# Reviewing a nanobody against bacterial glutaredoxin

A cysteine at the head of a Cys-Pro-Phe-Cys motif marks this site on a bacterial glutaredoxin, a small thiol-disulfide redox protein. The binder is a nanobody, numbered sequentially along its chain. Every structure and binding outcome here is a computer prediction, not a measurement.

Target sequence: MKDNYIYCSDTCPFCQRAYQLLEKRGVSFKKRHVKTQNDWDEVAEKTNRNTVPQIFINGTHIGGFDDLVAADQSGKLSKILNG

Starting nanobody: QVQLVESGGGLVQAGGSLRLSCAASGNISRILIMGWYRQTPGSQRELVATIDYRDPDEAGNTNYVDSVKGRFTISGDNAKNTVYLQMSSLKPEDTAVYYCNLRMLDYDRHGEAPYWGQGTQVTVSS

The starting design lays CDR3 across the target's Cys12, Pro13 and Phe14, reaching Trp40 and Asp66, while CDR2 rests on the target's Thr11. Each trial is compared with the parent, the best design so far.

## Trial 1: E112D

The binder's Glu112, in CDR3, hydrogen-bonds to the target's Ser9, packs against Cys12 and pairs backbones with Val52. E112D appears severely detrimental to predicted binding. No reliable pose emerges; the shorter side chain may hold its charge where it is poorly satisfied.

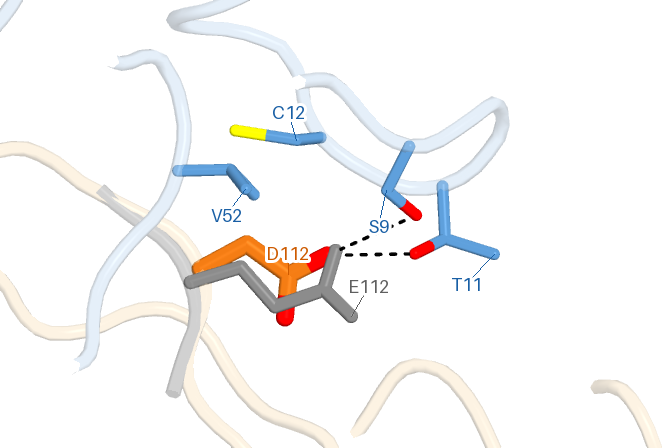
E112D near the target's Ser9, Cys12 and Val52, with the old side chain gray, the new one orange and target residues blue. Dashes in these pictures mark polar contacts in a single prediction; the text follows the consensus of the predictions, so the two can differ.

## Trial 2: R103I

The binder's Arg103, in CDR3, only grazes the target's Ser9 and Val34. Upon R103I, the complex is predicted to form more readily. Isoleucine packs against the target's Trp40, whose indole ring probably suits a compact hydrophobe better than a flexible cation. The swap is kept.

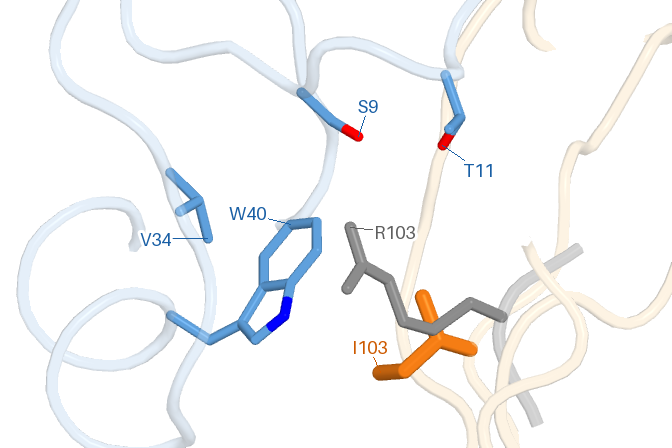
R103I with the target's Ser9, Val34 and Trp40.

## Trial 3: E112M

The parent's Glu112 hydrogen-bonds to the target's Ser9 and lies against Cys12 and Val52. For the E112M variant, modelled binding is about the same. Methionine keeps the backbone bond and packs against those target residues plus Trp40, perhaps offsetting the lost side-chain hydrogen bond. The parent stays.

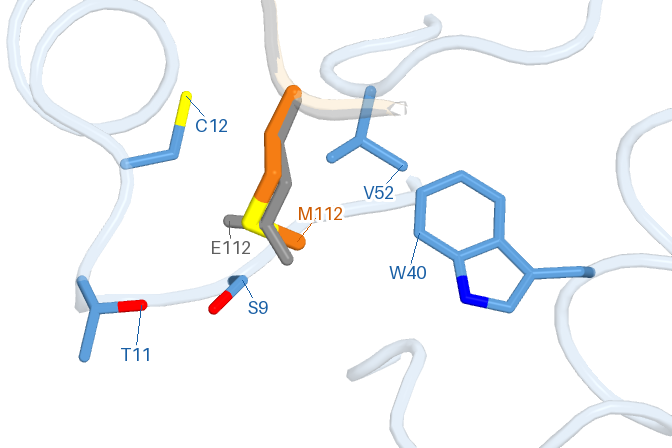
E112M among the target's Ser9, Cys12, Trp40 and Val52.

## Trial 4: R54V and G111V

The binder's Arg54, in CDR2, rests on the target's Thr11, while Gly111, in CDR3, skims the target's Cys12, Phe14, Val52 and Pro53. Together the swaps appear highly detrimental to computed binding. No dependable pose remains, and this trial cannot assign the loss to either swap.

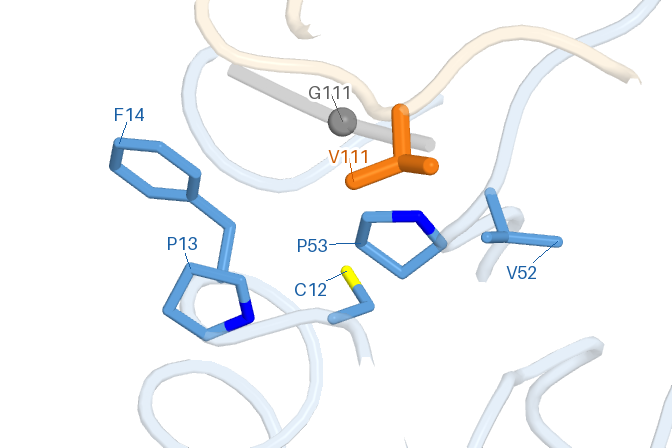
G111V near the target's Cys12, Phe14, Val52 and Pro53.

## Trial 5: I103Y

The binder's Ile103 sits against the target's Trp40. Upon I103Y, the complex is expected to form far less readily. The variant has no convincing pose, suggesting that a large, rigid ring does not fit this space.

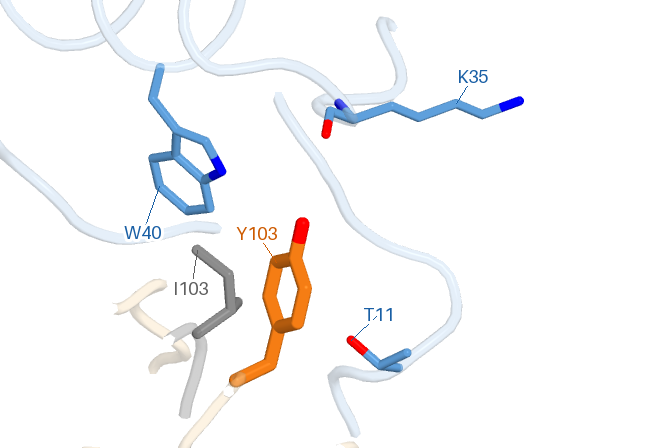
I103Y with the target's Thr11, Lys35 and Trp40.

## Trial 6: G111V and E112M

The binder's Gly111 makes only glancing contact, and Glu112 meets the target's Ser9, Cys12 and Val52. For the double variant, predicted binding is better, and both swaps are carried forward.

The binder's Val111 and Ala113 now pack against the target's Thr51, and Met112 extends to Trp40. Elsewhere, the binder's Ile103 eases off the target's Trp40, Arg109 loses a hydrogen bond to Asn50, and Trp116 stops packing on Gln37. Since E112M alone was neutral, the gain points to valine adding nonpolar contact, at least alongside methionine. Trial 4's loss may therefore reflect R54V, or valine next to glutamate.

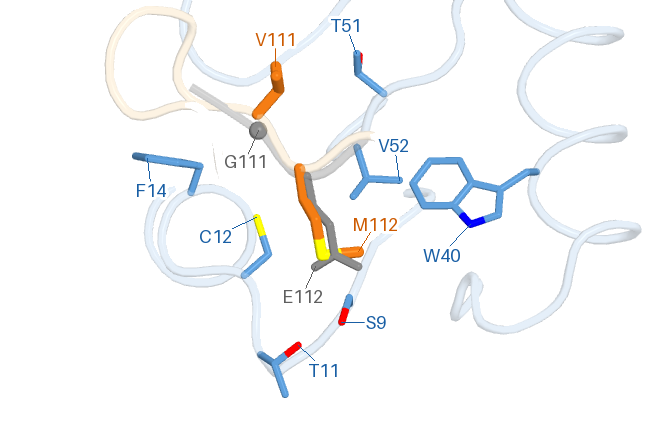
G111V and E112M with the target's Cys12, Trp40, Thr51 and Val52.

## Trial 7: D106R

The binder's Asp106, in CDR3, just brushes the target's Phe14. D106R appears inconsequential for predicted binding. Arginine is equally peripheral, probably explaining why reversing the charge matters little. The parent stays.

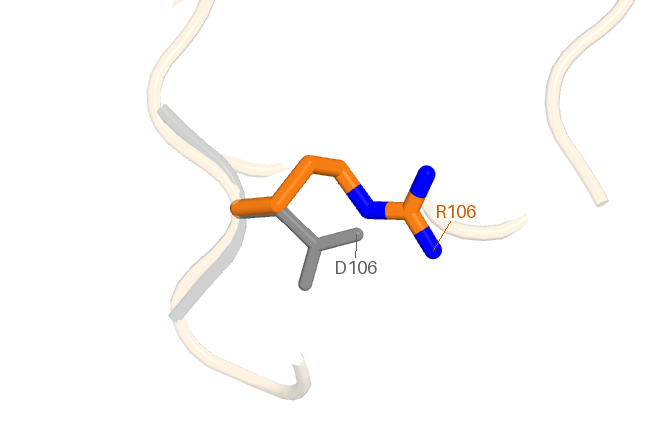
D106R, with no target residue close enough to be drawn.

## Trial 8: I103R and H110S

The binder's Ile103 now lightly touches the target's Trp40. Its His110, in CDR3, packs against the target's Phe14, Phe65 and Asp66 and hydrogen-bonds to Asp66. Upon both swaps, the complex is predicted to form much less readily. No reliable pose results. Removing the histidine ring and restoring a charge at 103 are both plausible causes.

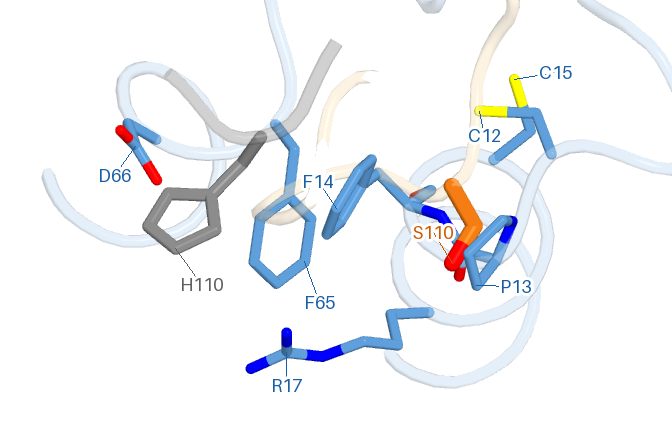
H110S laid onto the earlier design's pose, near the target's Phe14, Phe65 and Asp66.

## Trial 9: M112I

The binder's Met112 packs against the target's Ser9, Cys12, Trp40 and Val52. For the M112I variant, computed binding is far worse. Isoleucine retains the backbone bond but packs only against the target's Cys12, and the binder's Ala113 leaves the target's Thr51. Its particular shape may seat poorly here, so hydrophobicity alone seems insufficient.

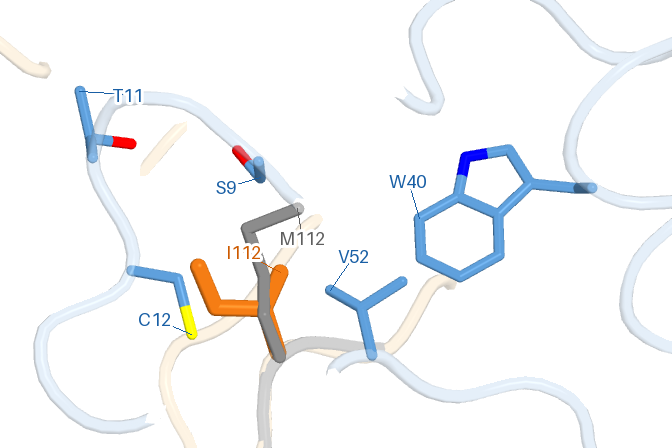
M112I among the target's Ser9, Cys12, Trp40 and Val52.

## Trial 10: P114R

The binder's Pro114, late in CDR3, lies against the target's Trp40. P114R appears beneficial to modelled binding and is kept. Arginine preserves that packing, forms a salt bridge with the target's Asp41 and gains backbone hydrogen bonding with Asn50, although the binder's Ala113 loses its packing on Thr51. The gain probably combines complementary charge with a backbone NH, which proline lacks.

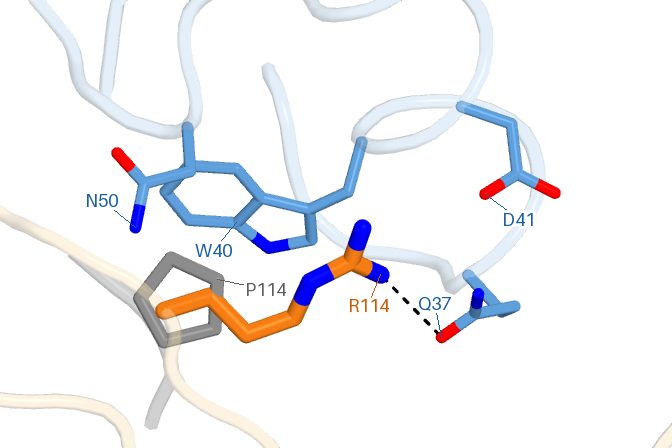
P114R with the target's Gln37, Trp40, Asp41 and Asn50.

## Trial 11: I103L

The parent's Ile103 has slight contact with the target's Trp40. Upon I103L, the complex is expected to form about as readily. Leucine packs against the ring, suggesting that either aliphatic shape serves. Isoleucine stays.

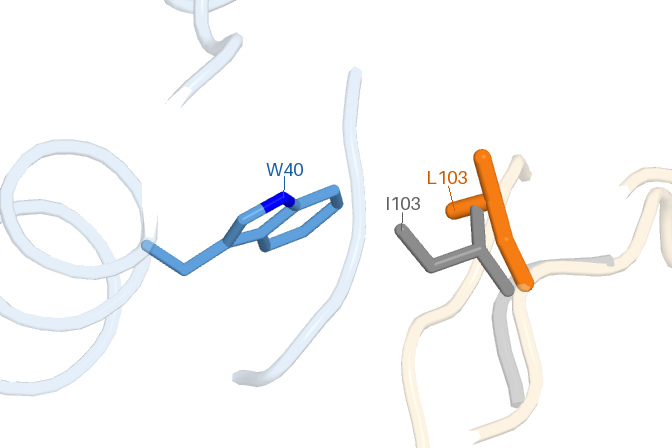
I103L beside the target's Trp40.

## Trial 12: L32N

The binder's Leu32, in CDR1, grazes the target's Thr11. For the L32N variant, predicted binding is essentially unchanged, and the parent stays. Asparagine is just as marginal. The binder's Tyr37 and Asn101 gain hydrogen bonds to the target's Gln37, while Arg114 loses a backbone bond to the target's Asn50, shifts that may cancel.

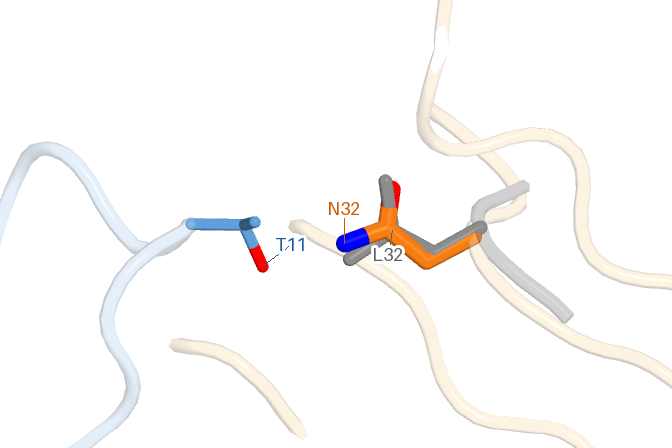
L32N beside the target's Thr11.

## Trial 13: R109K

The binder's Arg109, in CDR3, now only skims the target's Thr51 and Asp66. R109K appears beneficial to computed binding and joins the parent.

Lysine itself merely brushes the target's Asp66. Elsewhere, the binder's framework Tyr37 packs against and hydrogen-bonds to the target's Gln37, which also gains a hydrogen bond from the binder's Asn101. The benefit may be indirect, but these contacts also arose with L32N, so they do not fully explain it.

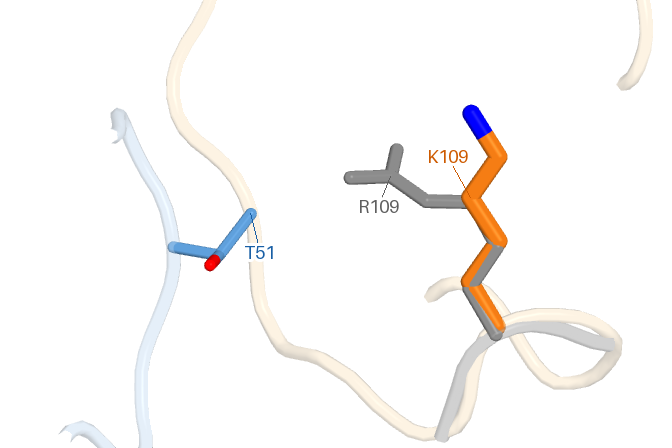
R109K beside the target's Thr51.

## Trial 14: R54N

The binder's Arg54 rests on the target's Thr11. Upon R54N, the complex is predicted to form about as readily. Asparagine keeps that packing, so the positive charge seems dispensable. The binder's Arg114 trades one hydrogen bond to the target's Asn50 for another. The parent stays.

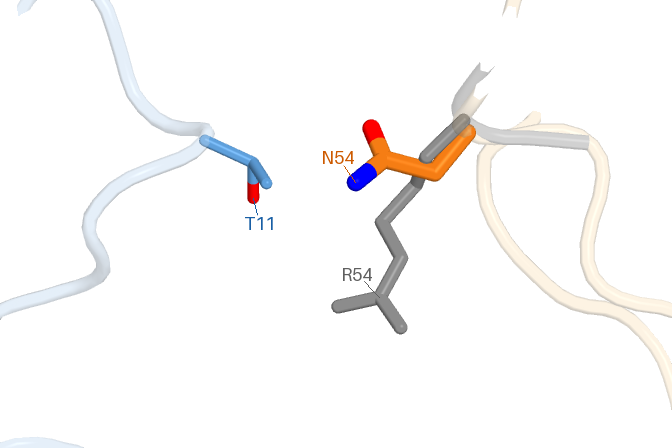
R54N beside the target's Thr11.

## Trial 15: M112V

The binder's Met112 spans the target's Ser9, Cys12, Trp40 and Val52. For the M112V variant, modelled binding is about level, and methionine stays. Valine keeps the backbone bond and all that packing except Ser9, while the binder's Leu105 replaces Tyr107 against the target's Phe14. Branching alone thus seems not to explain isoleucine's result, though that trial had a different parent.

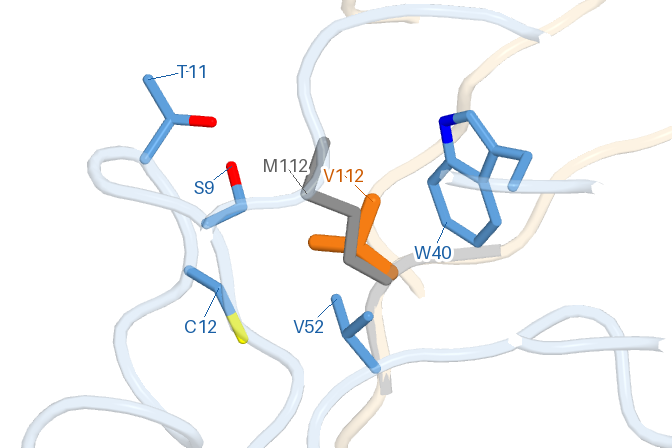
M112V among the target's Ser9, Cys12, Trp40 and Val52.

## Trial 16: N101D

The binder's Asn101, at the base of CDR3, hydrogen-bonds to the target's Gln37. N101D appears detrimental to predicted binding. Aspartate finds no lasting partner, the binder's Tyr37 loses the target's Gln37, and Ile103 stops packing on the target's Trp40. Replacing an amide that can donate hydrogen bonds with a carboxylate probably unsettles this patch.

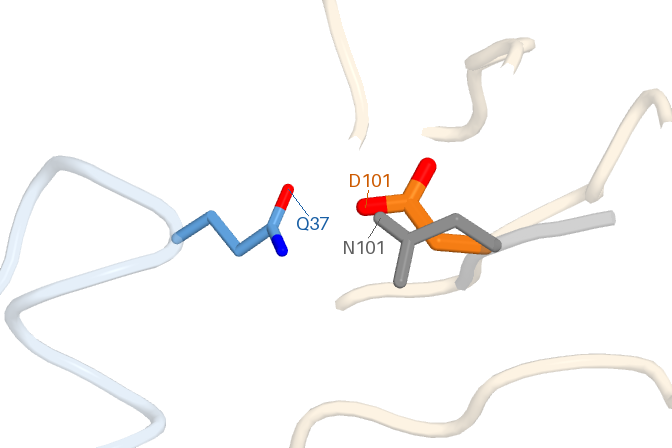
N101D beside the target's Gln37.

## Trial 17: Y107F

The binder's Tyr107, in CDR3, lies against the target's Phe14. Upon Y107F, the complex is expected to form just as readily. Phenylalanine keeps the ring contact, so the hydroxyl seems to add little. Tyrosine stays.

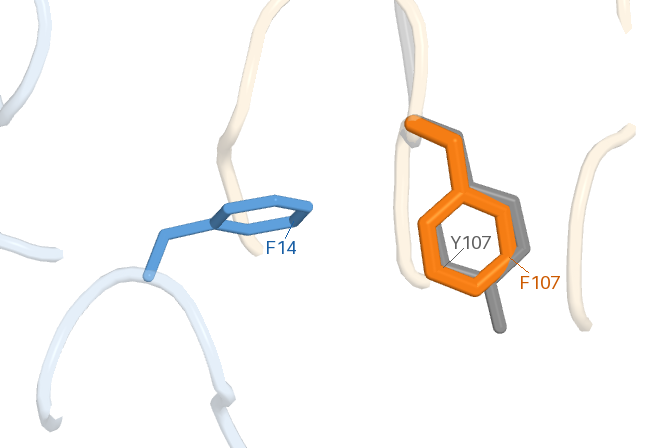
Y107F beside the target's Phe14.

## Trial 18: I103R and M112V

The binder's Ile103 and Met112 both pack against the target's Trp40, with Met112 also covering Ser9, Cys12 and Val52. For this double variant, computed binding is far worse. No credible pose remains. Because M112V alone was tolerated in this parent, Arg103 is the likely cause, at least in this pairing, perhaps by bringing charge into a nonpolar contact.

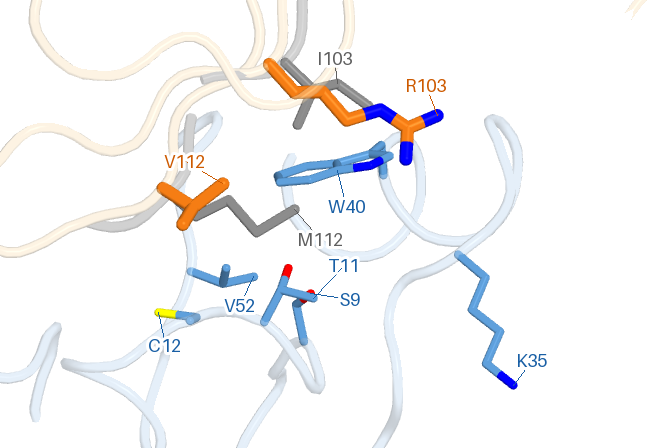
I103R and M112V with the target's Cys12, Lys35, Trp40 and Val52.

## Trial 19: D106R

The parent's Asp106 still only brushes the target's Phe14. D106R appears inconsequential for predicted binding in this background too. Arginine stays at the fringe, apparently without a partner for its charge, and is not kept.

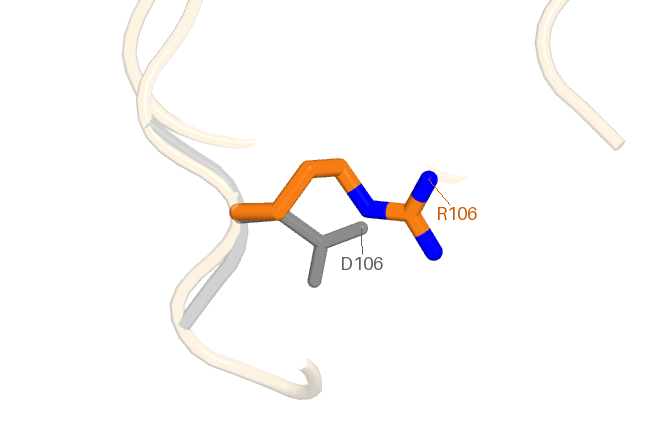
D106R, with no target residue near enough to show.

## The resulting design

The best design comes from trial 13 and carries R103I, R109K, G111V, E112M and P114R. It is predicted to bind far better than the start, with a confidently modelled interface.

Final nanobody: QVQLVESGGGLVQAGGSLRLSCAASGNISRILIMGWYRQTPGSQRELVATIDYRDPDEAGNTNYVDSVKGRFTISGDNAKNTVYLQMSSLKPEDTAVYYCNLIMLDYDKHVMARYWGQGTQVTVSS

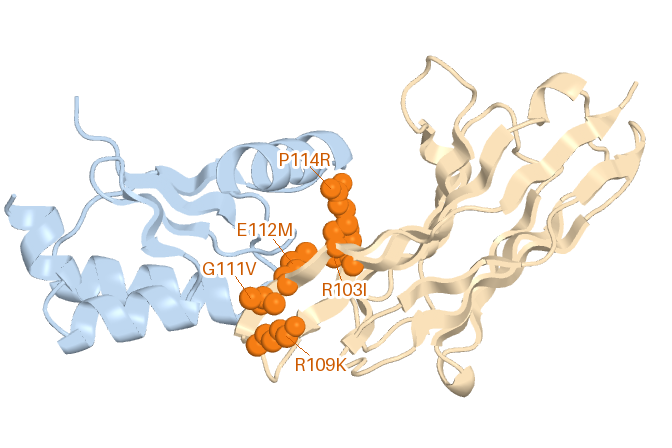
The whole final complex, with the target pale blue, the binder pale orange and side chains that differ from the start as orange spheres.

## What this target wants

The predictions favor nonpolar packing from CDR3 around the target's Trp40, Cys12 and Val52. Binder position 103 suits isoleucine or leucine. Position 112 pairs backbones with the target's Val52 and suits methionine, with valine tolerated. Next to Met112, valine at 111 covers the target's Thr51.

Around that core, they favor the binder's Arg114 against the target's Asp41 and Asn50, and the binder's Asn101 and Tyr37 against the target's Gln37. Lysine is preferred at 109, for unclear reasons. The binder's Leu105 covers the target's Pro13, and an aromatic ring at 107 meets Phe14. The binder's His110, spanning the target's Phe14 and Asp66, is sensible to retain, though never tested alone.

The predictions disfavor aspartate at binder positions 101 and 112, isoleucine at 112, and tyrosine or arginine at 103. Valine at 54 remains suspect, although asparagine is tolerated there. The swaps tried at peripheral positions 32 and 106 make little predicted difference.